A phenylalanine juts from the first helix of the Pseudovibrio phage head-tail joining protein, our target, and side chains from two helices of an 80-residue minibinder gather around it. Every structure and outcome here is computed, and none has been confirmed by experiment.

Target sequence: MTPETKKHFEKVAKAADARWAEAVELKFLKDGRQDQSRGNTTIQAILRVGNVRNTNLSGGDALKWRGRVNSAKTQLHIAKSLYTGPEIKKGDTIRAITRDGKPWFDVLHASYRDEIRIVLELGEA

Starting binder: SEEEELEELKRELFDYLTSIVTILSMPDLVTEKFIEIAHLFYEFAIKYKDEFGFTEEERKFIELLKRLVERSRREYRRRQ

Predicted complex (target, then binder):
Amino acid sequence: MTPETKKHFEKVAKAADARWAEAVELKFLKDGRQDQSRGNTTIQAILRVGNVRNTNLSGGDALKWRGRVNSAKTQLHIAKSLYTGPEIKKGDTIRAITRDGKPWFDVLHASYRDEIRIVLELGEA
Amino acid sequence: SEEEELEELKRELFDYLTSIVTILSMPDLVTEKFIEIAHLFYEFAIKYKDEFGFTEEERKFIELLKRLVERSRREYRRRQ
């Protein structure tokens, strides 16, 4: 891998991340109720919606990838450097307040493994 | 190793491409900036295709991206 290729990828990815961030509301739950020790907050994060049933993919080549697209996981990506809120846990919810219907999603898994990002695996509520 | 680094970057690339194709497949979610981002990733993939050594399936996915970008541009203009 040449350094030019990696540098160019990072530039394109940074441009994408900067444009994909949207306001989402975090609601912290304990036993299905508001967790009084963690205050709800609104943050900027990258919501990658997957598991889509109403796609308009077409053509023979698209049929193979329709399965991959339909099985892609829904994830929320949060920059650790910008996130000052409490620890996010399985069972918390997020709401995509800038999208039609303001859908909310359950946090199925919260991964802090990445050095610079928190990655939430999401399910439809 | 360089082989491991290349495979990891290719995996990251296809994570972005899968997200882009997913969004472009949902017309209500498509905006001009998503179309612009999709085009940037397509151009990146084409510029470095020989270095990545894309498989036939990977090339087909990149061509699907191209078709979706073009379709999305036409649909976006029609809504104007």

That residue is target Phe9. The binder's helices 1 and 2 cover the target from Met1 to Trp20, while helix 3 reaches target Trp65. Each candidate is built on and compared with the template, the best design so far.

## Candidate 1: Y48D

The binder with Y48D is predicted to be a far weaker hit than the template. Tyr48, on helix 2, rests against target Thr5 and His8 and hydrogen-bonds to the histidine. Aspartate is probably too short to do the same, though the variant has no reliable pose.

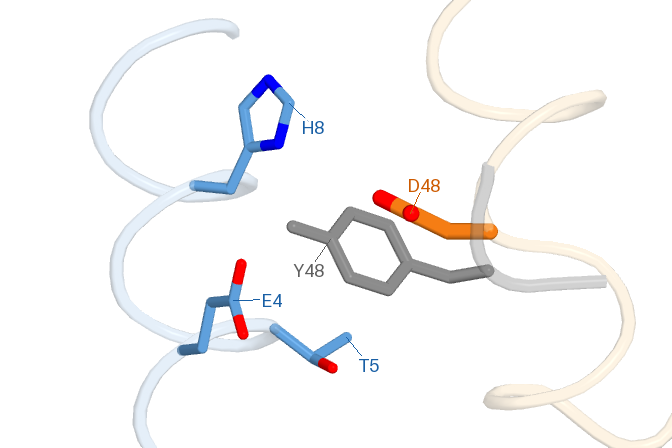
Y48D overlaid on the earlier pose, with the old side chain gray, the new one orange, and target Glu4, Thr5 and His8 blue. Only one of the repeated predictions is pictured each time, with dashes for its possible hydrogen bonds; some don't hold up in repeat predictions, and the text doesn't count them.

## Candidate 2: Y16M+S19N+S25E+F61K

After Y16M+S19N+S25E+F61K, the binder is expected to hold the target more loosely. In the template, Tyr16 lies against target Phe9 and Trp20, Ser19 bonds to target Arg48, Ser25 meets target Leu57, and Phe61 touches target Trp65. The new pose is uncertain, and no single substitution can be blamed.

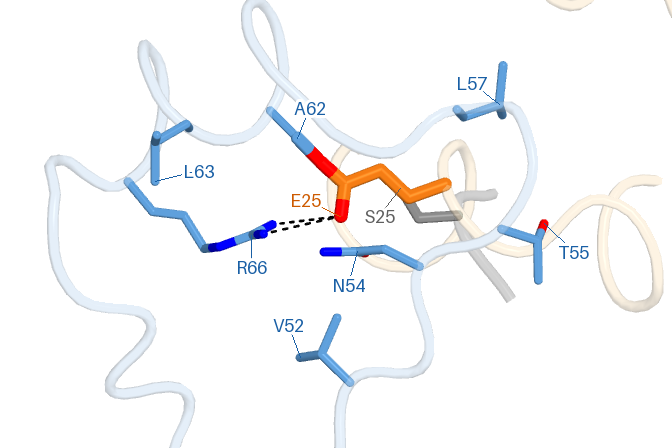
S25E near target Thr55, Leu57 and Ala62.

## Candidate 3: I37Y

With I37Y installed, the design is predicted to be an inferior binder. Ile37, on helix 2, fits among target Ala16, Arg19 and Trp20. A tyrosine ring may be too bulky there, but no dependable structure confirms this.

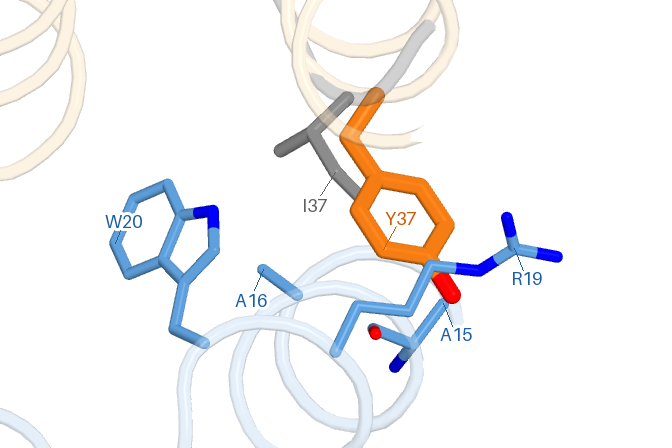
I37Y overlaid on the earlier pose, near target Ala16, Arg19 and Trp20.

## Candidate 4: S25E

Consider S25E, which improves predicted binding. Ser25, at the end of helix 1, touches target Thr55 and Leu57 and shares a backbone hydrogen bond with target Asn56. Glu25 has no lasting partner, and nearby contacts fall away while binder Glu5 meets target Glu115. These changes do not readily explain the gain. S25E enters the template.

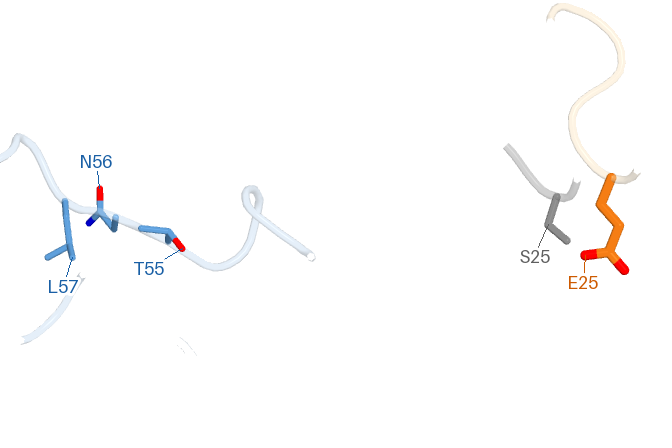
S25E beside target Thr55, Asn56 and Leu57.

## Candidate 5: D15A

In modelled binding, D15A makes the binder inferior to the template. Asp15, on helix 1, forms a salt bridge with target Arg117, whereas alanine keeps no contact. Losing the bridge apparently outweighs any relief from the like charge of target Asp114.

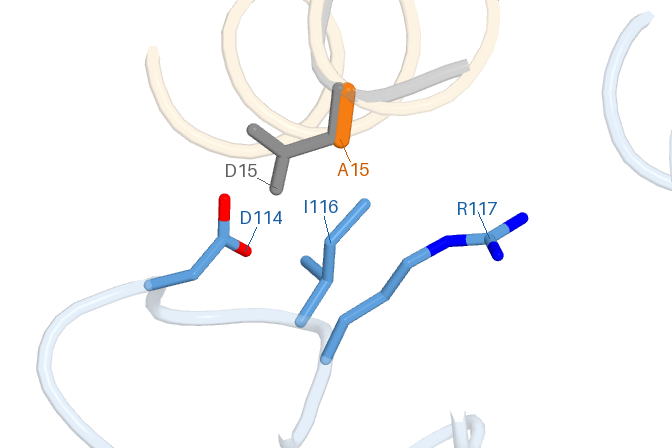
D15A near target Asp114, Ile116 and Arg117, with the old binder overlaid on the new pose.

## Candidate 6: E8T

The binder with E8T is predicted to be a comparable hit, so the template stays. Glu8, on helix 1, only grazes target Arg113 and Glu115. Threonine settles against target Asp114 and Glu115, but this extra touch seems to add little.

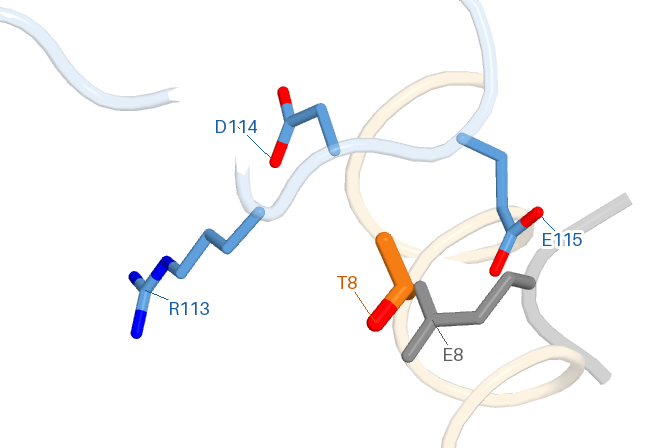
E8T beside target Arg113, Asp114 and Glu115.

## Candidate 7: L9F+R11E+Y16F+E51L

After L9F+R11E+Y16F+E51L, the computed grip is far looser. The substitutions enlarge Leu9 beside target Met1 and Phe9, reverse the charge that pairs with target Asp114, and remove the groups that hydrogen-bond to target Asp17, Thr2 and Thr5. Any of these could hurt, and the pose is unresolved.

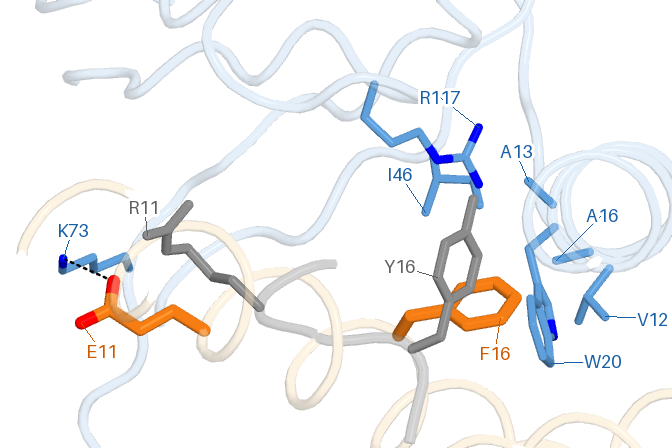
Y16F+R11E with target residues including Ala13, Trp20 and Arg117.

## Candidate 8: D15F+Y16M+F34W+F41M

With D15F+Y16M+F34W+F41M installed, the prediction is an equivalent binder, and the template stays. Phe15 trades a salt bridge for packing against target Ile46, Arg48 and His77. Met16 keeps target Phe9 but loses the bond to target Asp17. On helix 2, Trp34 adds target Arg19, and Met41 moves to target Trp20. Gains and losses plausibly cancel.

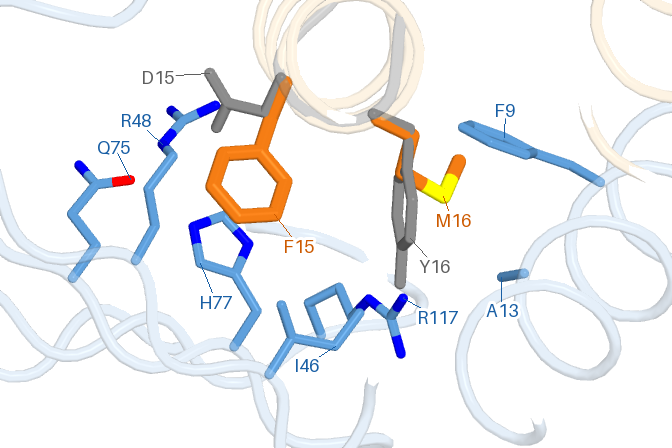
Y16M+D15F near target Phe9, Arg48 and His77, with the old binder overlaid on the new pose.

## Candidate 9: L6M+E8W+Y16V+L40M

Consider L6M+E8W+Y16V+L40M, which greatly worsens predicted binding. Leu6 touches target Met1, while Glu8 and Leu40 sit at the binder's interface edge. Valine probably cannot span target Phe9 to Trp20 as Tyr16 does, but that effect is not isolated and the variant cannot be placed reliably.

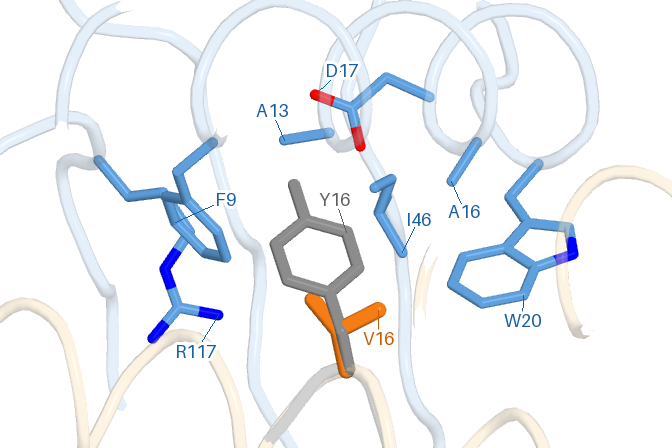
Y16V overlaid on the earlier pose, near target Phe9, Asp17 and Trp20.

## Candidate 10: R11A

R11A is expected to make the binder inferior to the template. Arg11, on helix 1, pairs with target Asp114 despite the nearby positive charge of target Arg113. Alanine reaches neither, and binder Glu12 loses its bond to the backbone of target Glu115. The arginine may help steady this loop contact.

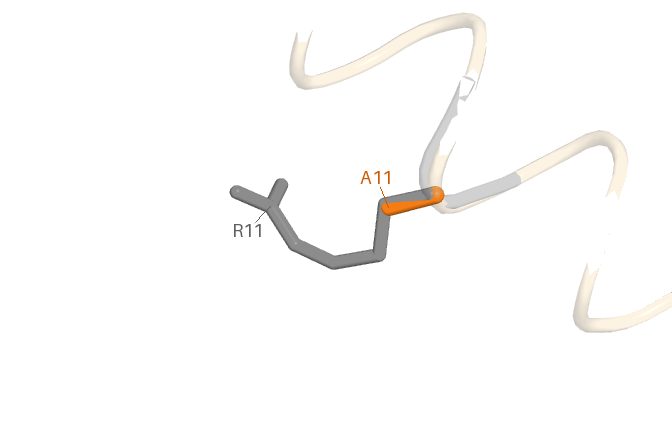
R11A with the old binder overlaid on the new pose and no target residue near enough to draw.

## Candidate 11: S19W

The binder with S19W is a comparable hit in the prediction and is not carried forward. Ser19, on helix 1, touches target Trp20 and hydrogen-bonds to target Arg48. Tryptophan lies against that arginine instead, apparently an even trade.

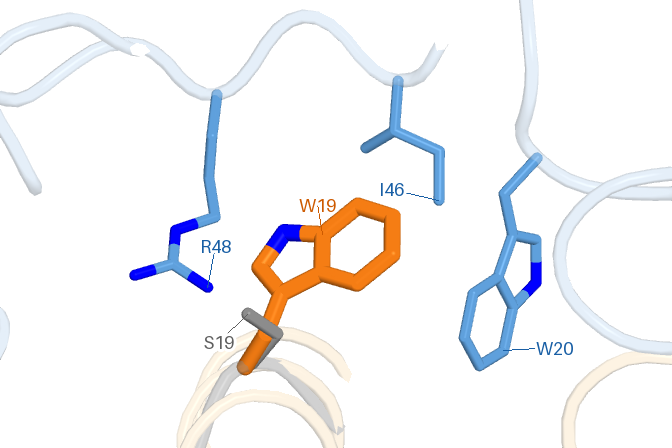
S19W near target Trp20, Ile46 and Arg48, with the old binder overlaid on the new pose.

## Candidate 12: E8N

After E8N, the binder is predicted to hold the target far more tightly. Where Glu8 only brushes the target loop, Asn8 hydrogen-bonds to target Glu115 and the backbone of target Arg113. Threonine also removes the charge, without benefit, so the amide's bonding is the likelier cause. E8N joins the template.

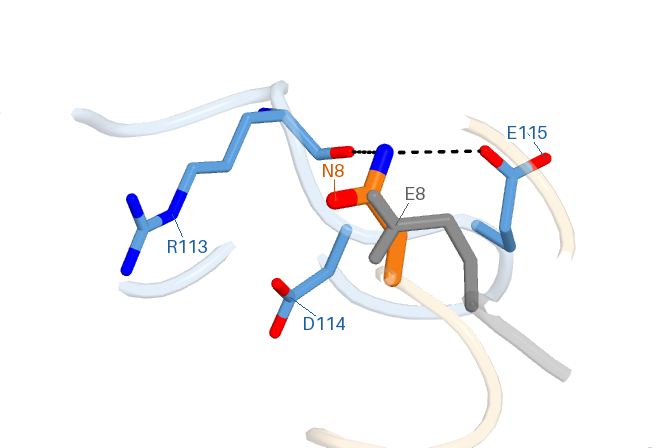
E8N beside target Arg113, Asp114 and Glu115.

## Candidate 13: F61V

With F61V installed, the design is modelled as an inferior binder. Phe61, on helix 3, leans on target Trp65, and the shorter valine loses that contact. The aromatic pairing seems useful in this pose.

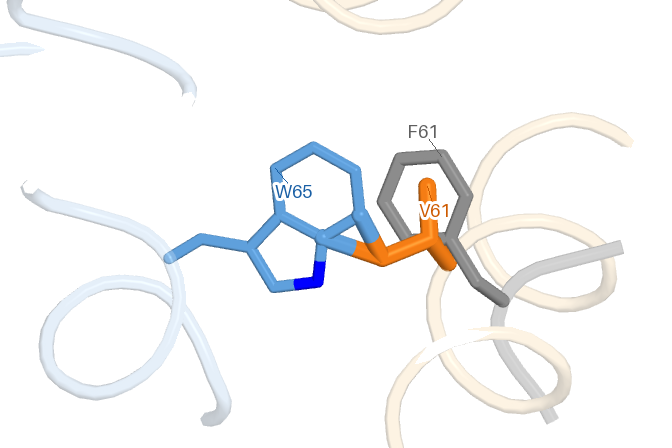
F61V near target Trp65.

## Candidate 14: E5Q+R11Q+E12K+K33D

Consider E5Q+R11Q+E12K+K33D, which sharply worsens computed binding. Gln5 leaves target Glu115, Gln11 loses the bridge to target Asp114, and Lys12 keeps target Phe9 but drops the backbone bonds to target Glu115 and Ile116. Asp33 scarcely reaches target Arg19. Helix 1 seems to release much of the target loop, though the individual effects cannot be separated.

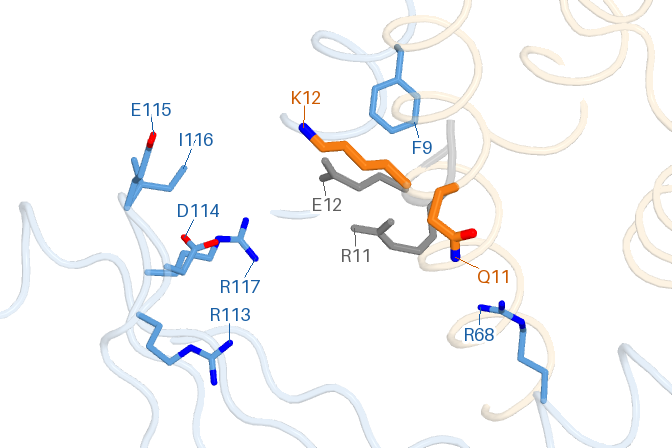
E12K+R11Q with target Phe9, Arg68 and Arg113 through Arg117.

## Candidate 15: E12L

In predicted binding, E12L makes the binder far inferior to the template. Leucine nestles against target Phe9, Asp114, Ile116 and Arg117, but its side chain cannot replace glutamate's hydrogen bonds to the loop backbone. Binder Asn8 also loses target Glu115, and binder Asp15 its bridge to target Arg48. Here, packing apparently fails to repay the polar losses.

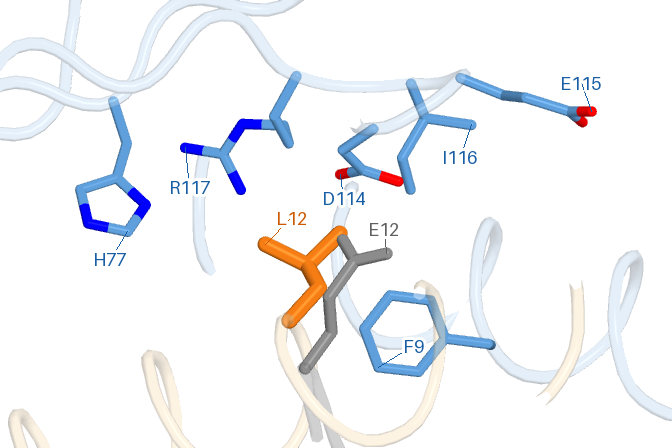
E12L among target Phe9, Asp114, Ile116 and Arg117.

## Candidate 16: L9A+E12L+I23V+F61V

The binder with L9A+E12L+I23V+F61V is predicted to be a stronger hit. Ala9 keeps only target Met1, Leu12 lies between target Phe9 and the loop, Val23 moves from target Trp20 to Trp65, and Val61 lets go of that tryptophan. The pose shifts, and binder Tyr16 gains a hydrogen bond to target His77.

E12L and F61V each hurt alone, so context matters: smaller side chains may let helix 1 settle where leucine fits better. All four substitutions enter the template.

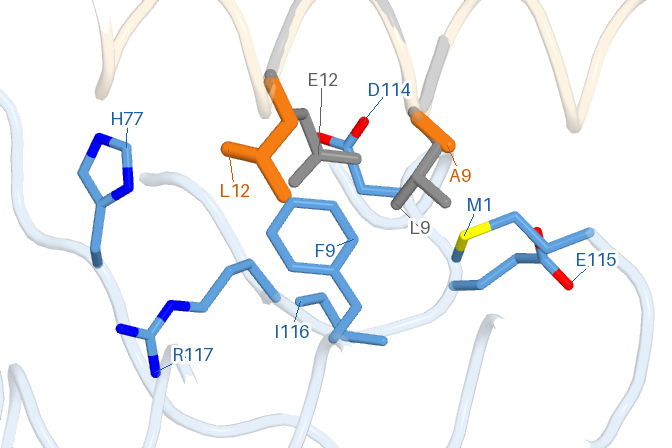
E12L+L9A near target Met1, Phe9, His77 and Ile116, with the old binder overlaid on the new pose.

## Candidate 17: D15N+F34D+F41M+F44Y

After D15N+F34D+F41M+F44Y, the modelled hold is looser. Asn15 reduces the salt bridge with target Arg48 to a hydrogen bond, and Asp34 leaves target Trp20 and Trp65 to pair with target Arg19. Met41 and Tyr44 stay on the target's first helix as the pose moves. Lost aromatic packing and the lost Arg48 bridge are both plausible causes.

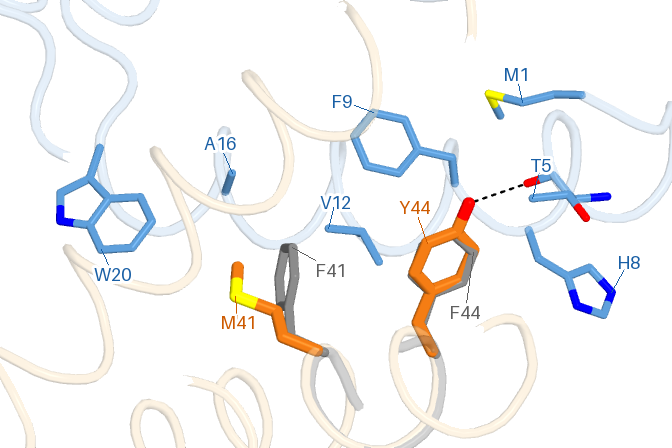
F44Y+F41M near target His8, Phe9, Val12 and Trp20, with the old binder overlaid on the new pose.

## Candidate 18: K47F

With K47F installed, the design is expected to be a far inferior binder. Lys47, on helix 2, only skims target Glu4 and His8, and the variant yields no trustworthy pose. Such light contacts do not explain so large a loss.

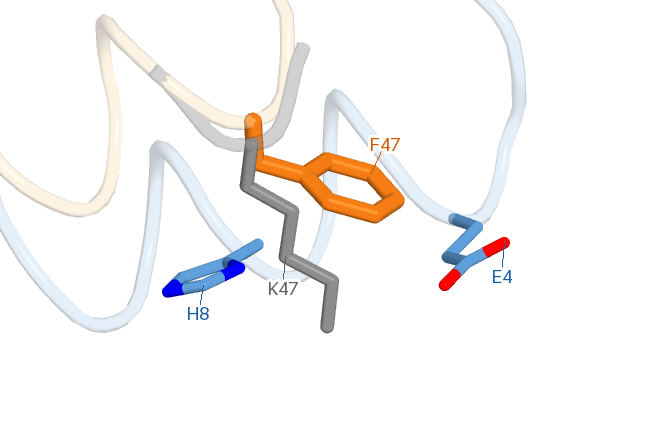
K47F overlaid on the earlier pose, near target Glu4 and His8.

## Candidate 19: A9L

Consider A9L, which greatly worsens predicted binding. The restored leucine regains target Phe9, but the pose shifts, parting binder Asp15 from target Arg48 and binder Tyr16 from target His77. This reversal isolates position 9: in this template, alanine probably leaves the room helix 1 needs to make those contacts.

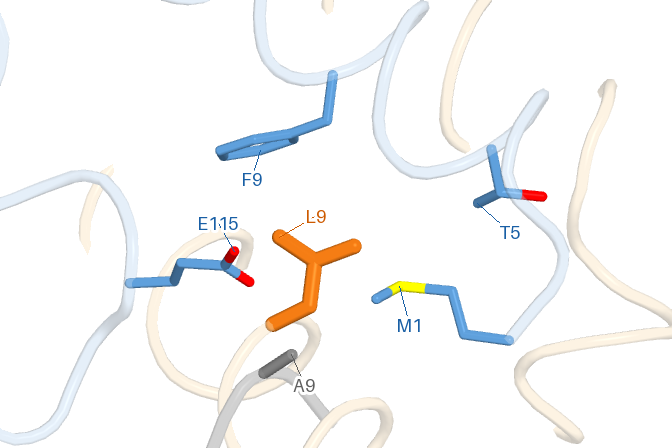
A9L among target Met1, Thr5, Phe9 and Glu115.

## The final design

The best design is candidate 16, which carries E8N+L9A+E12L+I23V+S25E+F61V and is predicted to bind far better than the start, with a confidently modelled interface.

Final binder: SEEEELENAKRLLFDYLTSIVTVLEMPDLVTEKFIEIAHLFYEFAIKYKDEFGFTEEERKVIELLKRLVERSRREYRRRQ

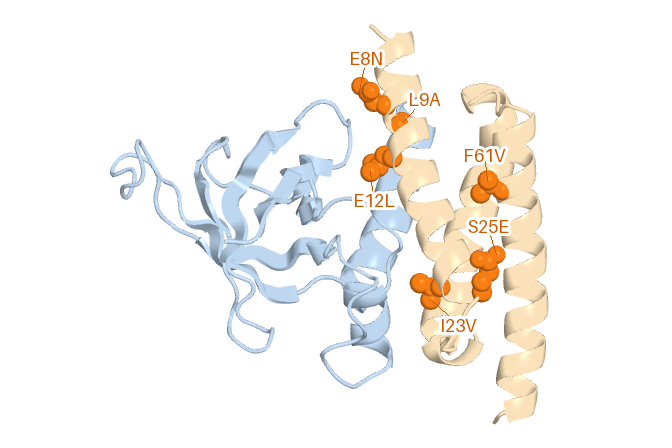
The final complex, with the target pale blue, the binder pale orange and the side chains that differ from the start as orange spheres.

The predictions favor a hydrophobic face against the target's first helix. Binder Leu12, Leu13 and Phe44 surround target Phe9, binder Ile37 and Phe41 cover target Ala16, and binder Phe34 meets target Trp20 and Trp65. Around this face they favor well-placed polar groups: asparagine at binder position 8 for the backbone of target Arg113, aspartate at 15 for a target arginine, and tyrosine at 48 for target His8. Binder Tyr16 and Glu51 add hydrogen bonds, though neither is tested alone.

They also favor glutamate at binder position 25 and lysine over phenylalanine at 47, for reasons the contacts leave unclear. They disfavor aspartate at 48, tyrosine at 37, and trimming Arg11 or Asp15 to alanine. Leucine at 12 and valine at 61 succeed only in the combination that includes a small alanine at 9, so these positions are best judged together.